# Mutations in a minibinder against methylmalonyl-CoA epimerase

Target, from unclassified Rhodospirillaceae: MPAKRLEHVALAVPDLQAAINFFSKTFGLAVSEMVVSPEQGVRMAYVDLGNAKLELMEPIGDASPIAKYVSQNPSGGIHHICIETDDAEKAIAGAGGAGLRVLGDGTAKPGHHGKKLFFLHPKDTLGALMEIEETDE

Starting binder, 66 residues: MSEEEKLEEELEELYEILLKNGVSEELAREFVEIARENKDPDIGYIAYAAFVGEFGLEGAEEVFKN

Co-folded model of the target and the binder:
């Protein structure tokens, strides 16, 4: 399966500003501006580590798709990891050859940012939801 | 209450919350089964949020249709 590098780790957090302060003050890392995404039901920011990103997500309201997860994990938690591929179709074929289940209809689809991606079944990937995202690089 | 009974109660809650949020019964069952296989309701909420976040609710429904 053509995997290149870690693209991001998504963290669901109860308080985005506190998380921003944590990374900027405790670790001295650059954090992006806060972006509100009403369609995703979250507000978010990115910590760019140079070799990968941390995607910080806070639910906006009780109807947010991540609200229940955060309420059950009030300290926050890792939501999913995203690994970059240069060829989503080869990655799908490689996952099948390795016995990993591709969720959904088994195809890679453009996501929110327009890049092809798919998810692997977390039972097959050590209990973590794993996203595989195609990049142009 | 046994661990199995507690898990099934949490999976039922997951199912009901997904329906309340407009997820079809068929798709809600998919996320419940992912959670059941992992014995972890949180994974069901995570998968639901990831699919809706990337594709929107209608897009998530289409991704699971054959």
């Amino acid at each position: 399966m053509p995997a290149k590098r870690l693209e991001h780790v998504a963290l669901a957090v109860p308080d985005l500003q506190a998380a921003i302060n944590f990374f900027s003050k405790t670790f001295g890392l650059a954090v992006s501006e806060m972006v509100v995404s009403p369609e995703q039901g979250v507000r978010m920011a990115y910590v760019d580590l140079g070799n990968a990103k941390l995607e910080l997500m806070e639910p906006i309201g009780d109807a947010s798709p991540i609200a229940k997860y955060v309420s059950q994990n009030p300290s926050g938690g890792i939501h999913h990891i995203c690994i970059e591929t240069d060829d989503a179709e080869k990655a799908i074929a490689g996952a099948g050859g390795a016995g990993l289940r591709v969720l959904g209809d088994g195809t890679a689809k453009p996501g929110h940012h327009g890049k092809k991606l798919f998810f692997l079944h977390p039972k097959d990937t050590l209990g973590a939801l794993m996203e595989i995202e195609e990049t142009d690089e | 209450m046994s661990e199995e009974e507690k898990l099934e109660e949490e999976l039922e809650e997951l199912y009901e919350i997904l329906l309340k949020n407009g997820v079809s019964e068929e798709l809600a069952r998919e996320f419940v089964e992912i959670a059941r296989e992992n014995k972890d309701p949180d994974i069901g909420y995570i998968a639901y949020a990831a699919f809706v976040g990337e594709f929107g609710l209608e897009g998530a429904e289409e991704v699971f249709k054959n």

The site spans the target's strand residues His79, Leu117, Phe119 and Glu131, a helix bearing Lys68 and Tyr69, and a patch around Arg101, Pro122 and Lys123. Binder helix 3 makes most of the contacts, supported by helices 1, 2 and 4. All structures and binding effects here are computed, not measured. Each step mutates the working design, the best binder so far.

Step 1. With E13R and E54K, predictions suggest the binder may well bind less avidly. On helix 3, Lys54 turns a like-charge contact with target Glu131 into a salt bridge. On helix 1, Arg13 does the reverse at target Lys68, a cost that may outweigh any gain. Neither mutation is kept.

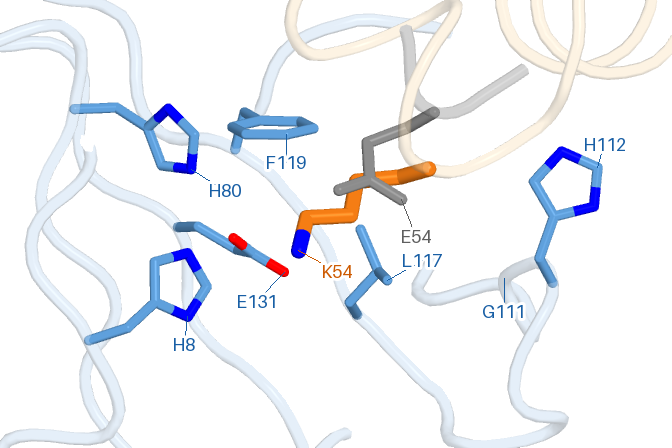
E54K, with the old side chain gray, the new one orange, and target residues including His112 and Glu131 blue. Each close-up shows one of several predicted models, with close polar atoms joined by dashes; the text follows the consensus of the predictions, so the two can differ.

Step 2. Predicted affinity for the N21Q, E54R, V63L variant goes down. Arg54 forms salt bridges with target Glu55 and Glu131, Gln21 hydrogen-bonds to the target's Ala63 backbone, and Leu63 reaches target Lys109. Binder Ile17 loses its contact with target Lys68, but the contacts do not clearly explain the decline. The starting design stands.

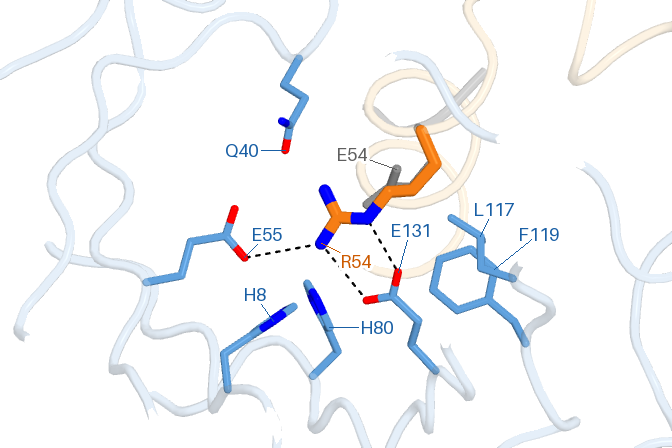
E54R with target His8, Glu55, His80 and Glu131.

Step 3. With E54K and F64V, the binder likely ranks far below the working design in predicted binding. Phe64, on helix 4, lies against target Gly104, and valine offers less surface there. The variant cannot be placed reliably, so the cause is unresolved, and it is discarded.

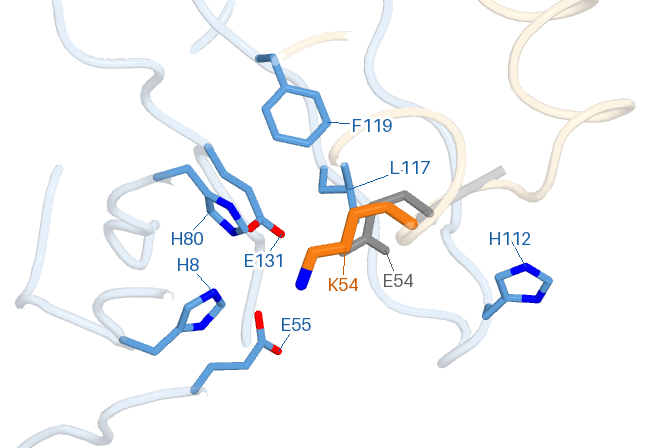
E54K with target Glu55, His112 and Glu131.

Step 4. The binder with A50Y, F64Q and N66T is expected to bind far less avidly than the working design. No dependable complex emerges. Ala50 sits against target Phe119, where tyrosine may not fit, although Phe64 also loses its ring. Terminal Asn66 only grazed target Asp105. All three are dropped.

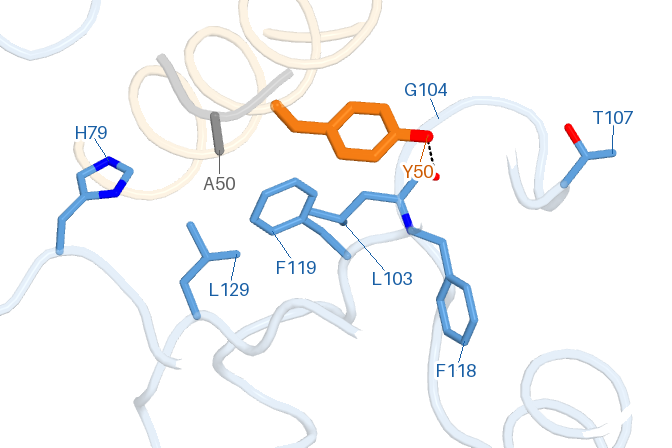
A50Y with target His79, Phe119 and Leu129.

Step 5. With A49S, G53M and E54R, all on helix 3, the modelled binder may well bind more avidly. Ser49 stays against target Pro65 and Ile66 and adds a hydrogen bond to His79. Where glycine made little contact, Met53 reaches target Gln40, Val42 and Met57. Arg54 replaces an acid beside target Glu131, pairing with both Glu55 and Glu131 and hydrogen-bonding to His8, Gln40 and His80. Filled space and matched charge plausibly both help, though no mutation is isolated. This becomes the working design.

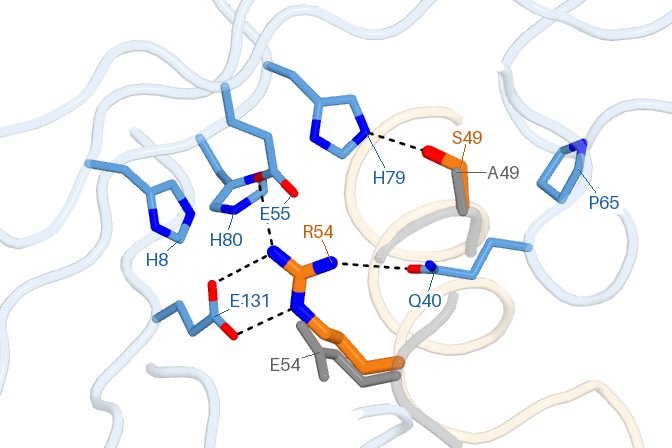
E54R and A49S with target Glu55, Pro65, His79 and Glu131.

Step 6. Predicted affinity for the E37R, N38Y variant drops sharply. On helix 2 of the working design, Glu37 pairs with target Arg101, and Asn38 hydrogen-bonds to the target's Lys123 backbone. Charge repulsion and crowding are plausible causes, but the variant's placement is too uncertain to confirm either. It is not kept.

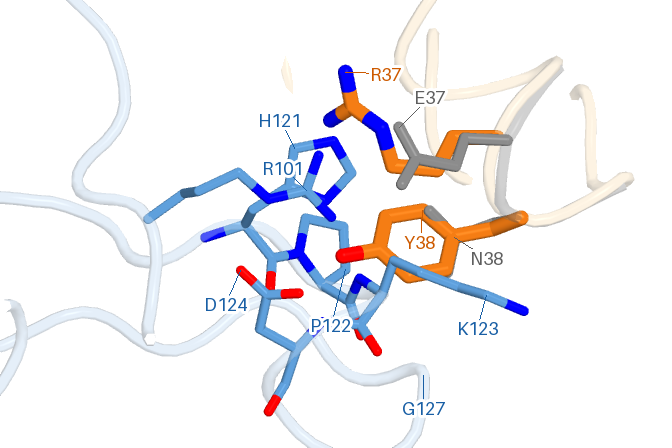
N38Y and E37R, superimposed on the earlier design's pose, with target Arg101, Pro122 and Lys123.

Step 7. With E13D and I43D, the binder likely falls far below the working design in computed binding. The shorter Asp13 loses the salt bridge to target Lys68. Asp43 still meets target Pro122, but sets a charge against a nonpolar ring, which is probably costly. Binder Asn38 also loses contacts with target Pro122 and the Lys123 backbone. Both mutations are rejected.

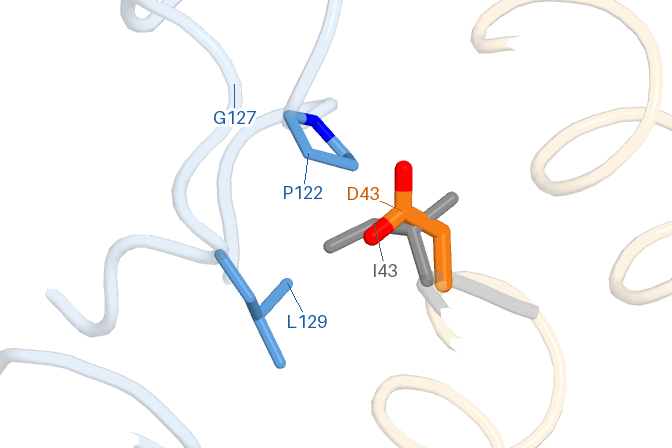
I43D with target Pro122, Gly127 and Leu129.

Step 8. The binder with D42W and M53T should, by prediction, bind less avidly than the working design. Trp42 rests against target Tyr69 and Gln72 but gives up aspartate's hydrogen bond to Asn73. Thr53 seems too short to fill the space by target Gln40, Val42 and Met57. Binder Tyr45 gains hydrogen bonds, while Glu13 loses its salt bridge. The working design is unchanged.

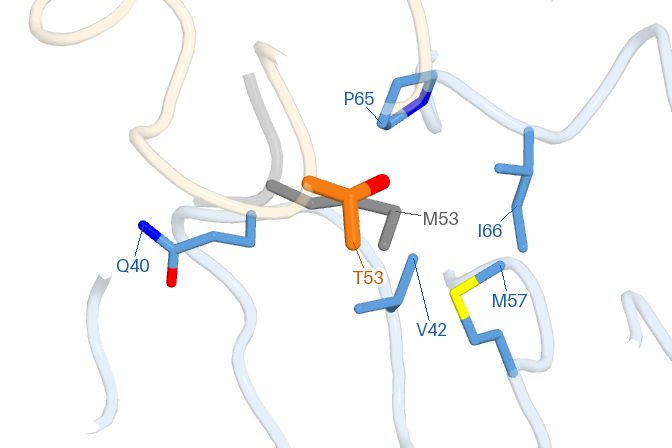
M53T with target Gln40, Val42 and Met57.

Step 9. With I17R and E37D, the modelled binder may well hold the target less tightly. Asp37 preserves the salt bridge to target Arg101. Arg17, however, puts a positive charge where isoleucine lay against target Lys68, and binder Glu13 no longer pairs with that lysine. Repulsion is a plausible cause, and neither mutation is retained.

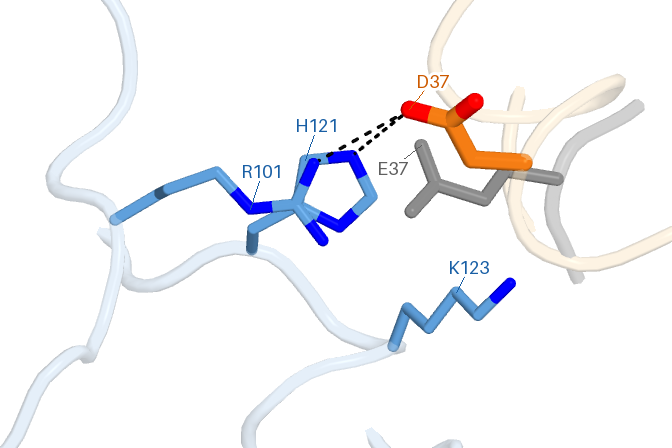
E37D with target Arg101, His121 and Lys123.

Step 10. Predicted affinity for the E37G, Y45F, F64L variant falls steeply. Phe45 and Leu64 maintain the contacts with target Lys68 and Gly104, respectively. Gly37 forfeits the salt bridge to target Arg101 and may destabilize helix 2, making it the likeliest contributor. The variant is set aside.

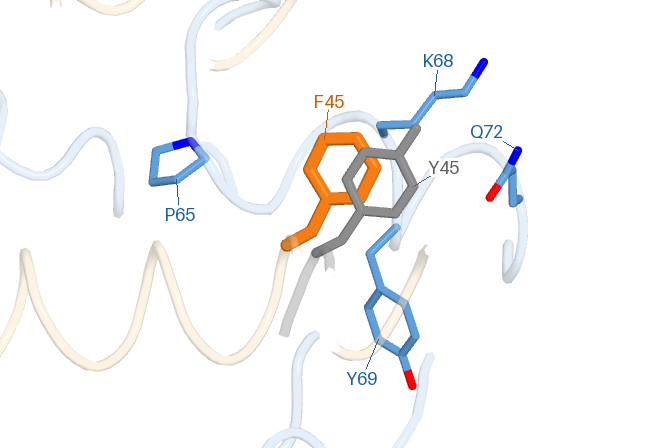
Y45F with target Pro65, Lys68 and Tyr69.

Step 11. With N38H and S49Y, the binder likely ranks far beneath the working design in predicted affinity. Ser49 fits against target Pro65, Ile66 and His79, where there may be no room for tyrosine. Without a trustworthy bound structure, this remains an inference, and binder His38 may contribute. Neither is carried forward.

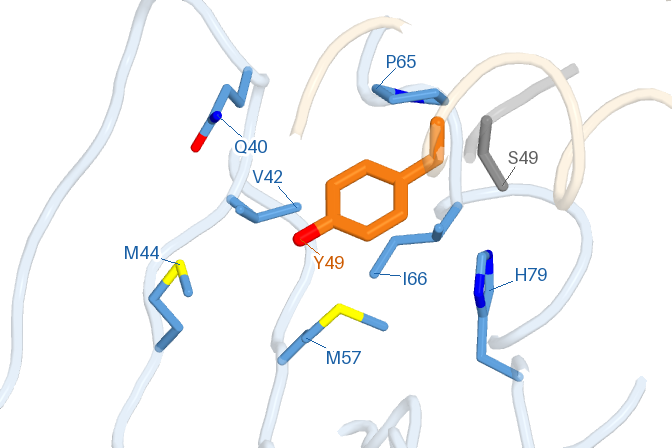
S49Y with target Pro65, Ile66 and His79.

Step 12. The binder with N38M and V63L is expected to bind more avidly than the working design. Met38 gives up the hydrogen bond to the target's Lys123 backbone but extends its packing from Pro122 and Lys123 to Gly127. Leu63 keeps the backbone hydrogen bond with target Asp105 and exchanges contact with Gly104 for Lys109. Binder Phe55 also gains contact with target Phe119. Better nonpolar packing may explain the result, and this becomes the working design. Both E54R and V63L now belong to improved variants, which casts suspicion on N21Q in step 2.

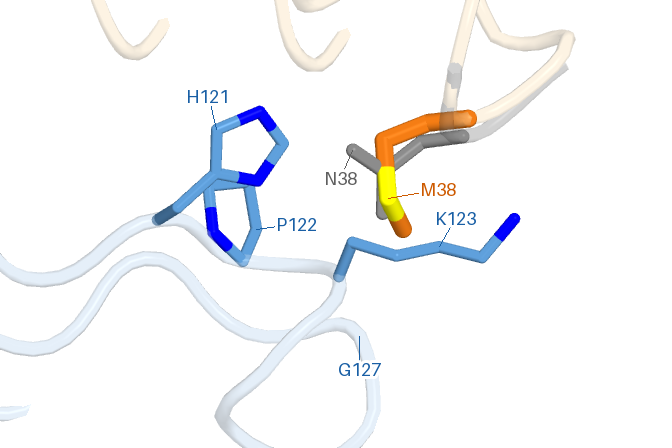
N38M with target Pro122, Lys123 and Gly127.

Step 13. With I46H and A50D, predictions suggest the binder may well bind far less avidly. His46 gains a hydrogen bond to the target's Ile78 backbone but loses isoleucine's contact with Leu129. Asp50 hydrogen-bonds to target His80, yet lies against Phe119 and Leu129 and near acidic Glu131, probably a poor setting for a carboxylate. Both are dropped.

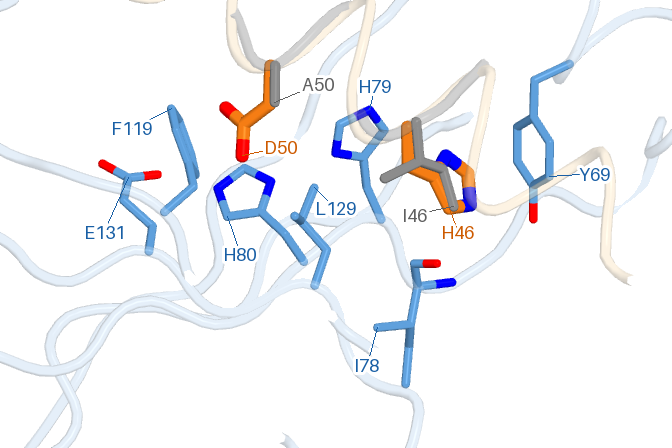
A50D and I46H with target His80, Phe119, Leu129 and Glu131.

Step 14. Predicted affinity for the M38W, Y48R variant is much lower. Trp38 loses contact with target Pro122, perhaps because its rigid ring fits less readily than methionine. Arg48 only brushes target Pro65, against which tyrosine packed. Binder Asp42 also loses its hydrogen bonds to target Gln72 and Asn73. The working design stands.

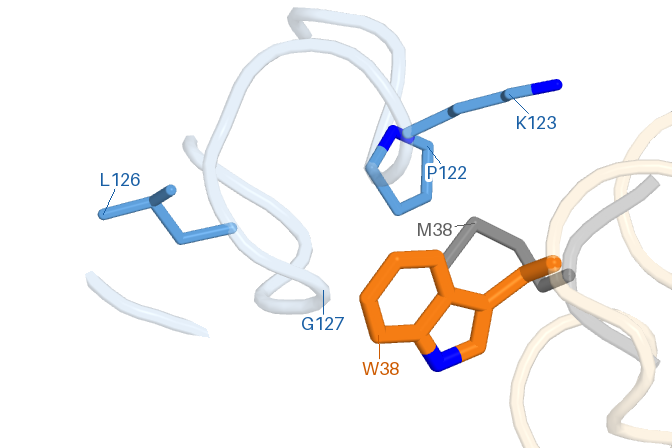
M38W with target Pro122, Lys123 and Gly127.

Step 15. With Y45F and I46M, the binder likely ranks below the working design in computed binding. Phe45 still meets target Lys68, but Met46, like histidine before it, misses target Leu129. Binder Asp42 again loses its hydrogen bonds. Isoleucine's branched shape may matter, though an effect of Y45F is not excluded. Neither is kept.

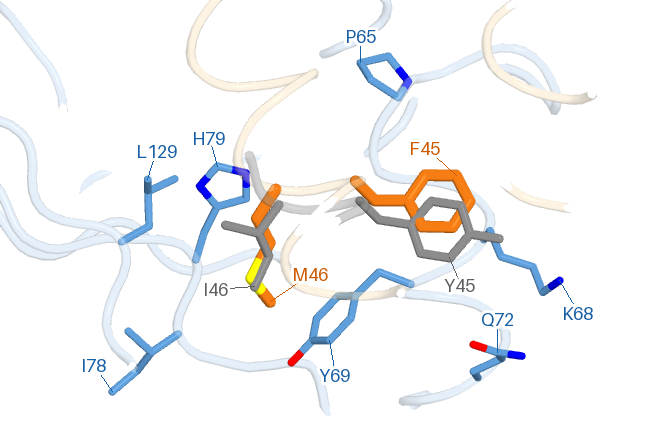
I46M and Y45F with target Lys68, Tyr69, His79 and Leu129.

Step 16. The binder with S49R and A50I should, by prediction, bind far less avidly than the working design. Both enlarge small side chains, facing target Pro65 and Phe119, respectively. The bulk may prevent helix 3 from seating, although no reliable complex is available to show it. The variant is discarded.

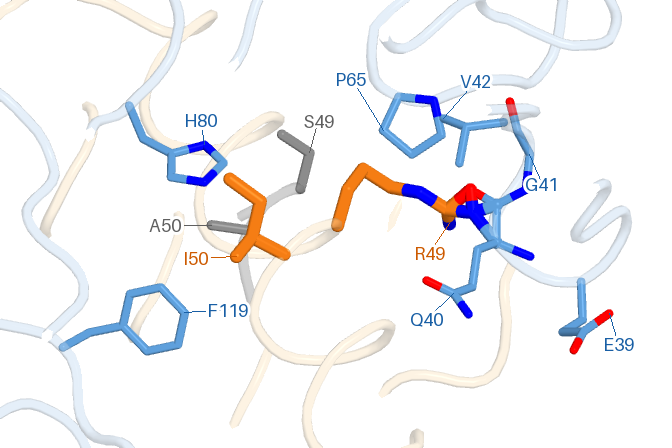
S49R and A50I with target Gln40, Pro65 and Phe119.

The best design, from step 12, carries N38M, A49S, G53M, E54R and V63L. Its predicted binding is far better than the starting binder's, and its interface is modelled with confidence.

Final sequence: MSEEEKLEEELEELYEILLKNGVSEELAREFVEIAREMKDPDIGYIAYSAFVMRFGLEGAEELFKN

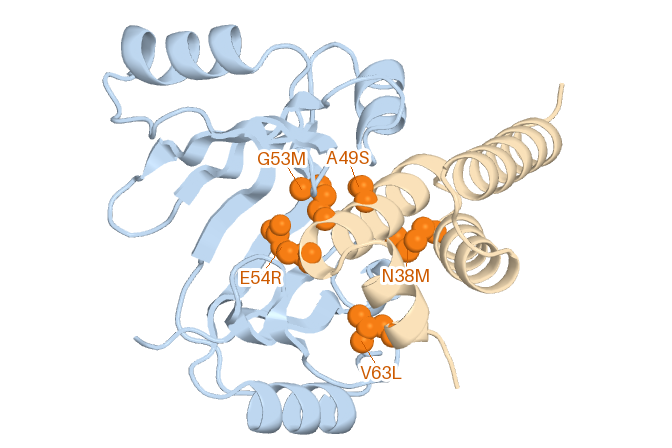
The final complex, with the target pale blue, the binder pale orange and side chains that differ from the start as orange spheres.

The predictions favor a closely seated helix 3, with small side chains at binder positions 49 and 50 and long ones at 53 and 54. Methionine at 53 reaches target Val42 and Met57, while arginine at 54 complements target Glu55 and Glu131. Nonpolar packing surrounds them: Ile43 on target Pro122, Ile46 on target Leu129, Tyr48 on target Pro65, and Phe51 and Phe55 on target Phe119.

On the other helices, they favor Glu13 opposite target Lys68, an acid at 37 for target Arg101, flexible Met38 beside target Pro122, and Leu63 against target Lys109. They disfavor positive charge at binder positions 13, 17 and 37, acids at 43 and 50, aromatic rings at 38, and bulk at 49 and 50. Because every step combines mutations, each of these preferences is an inference.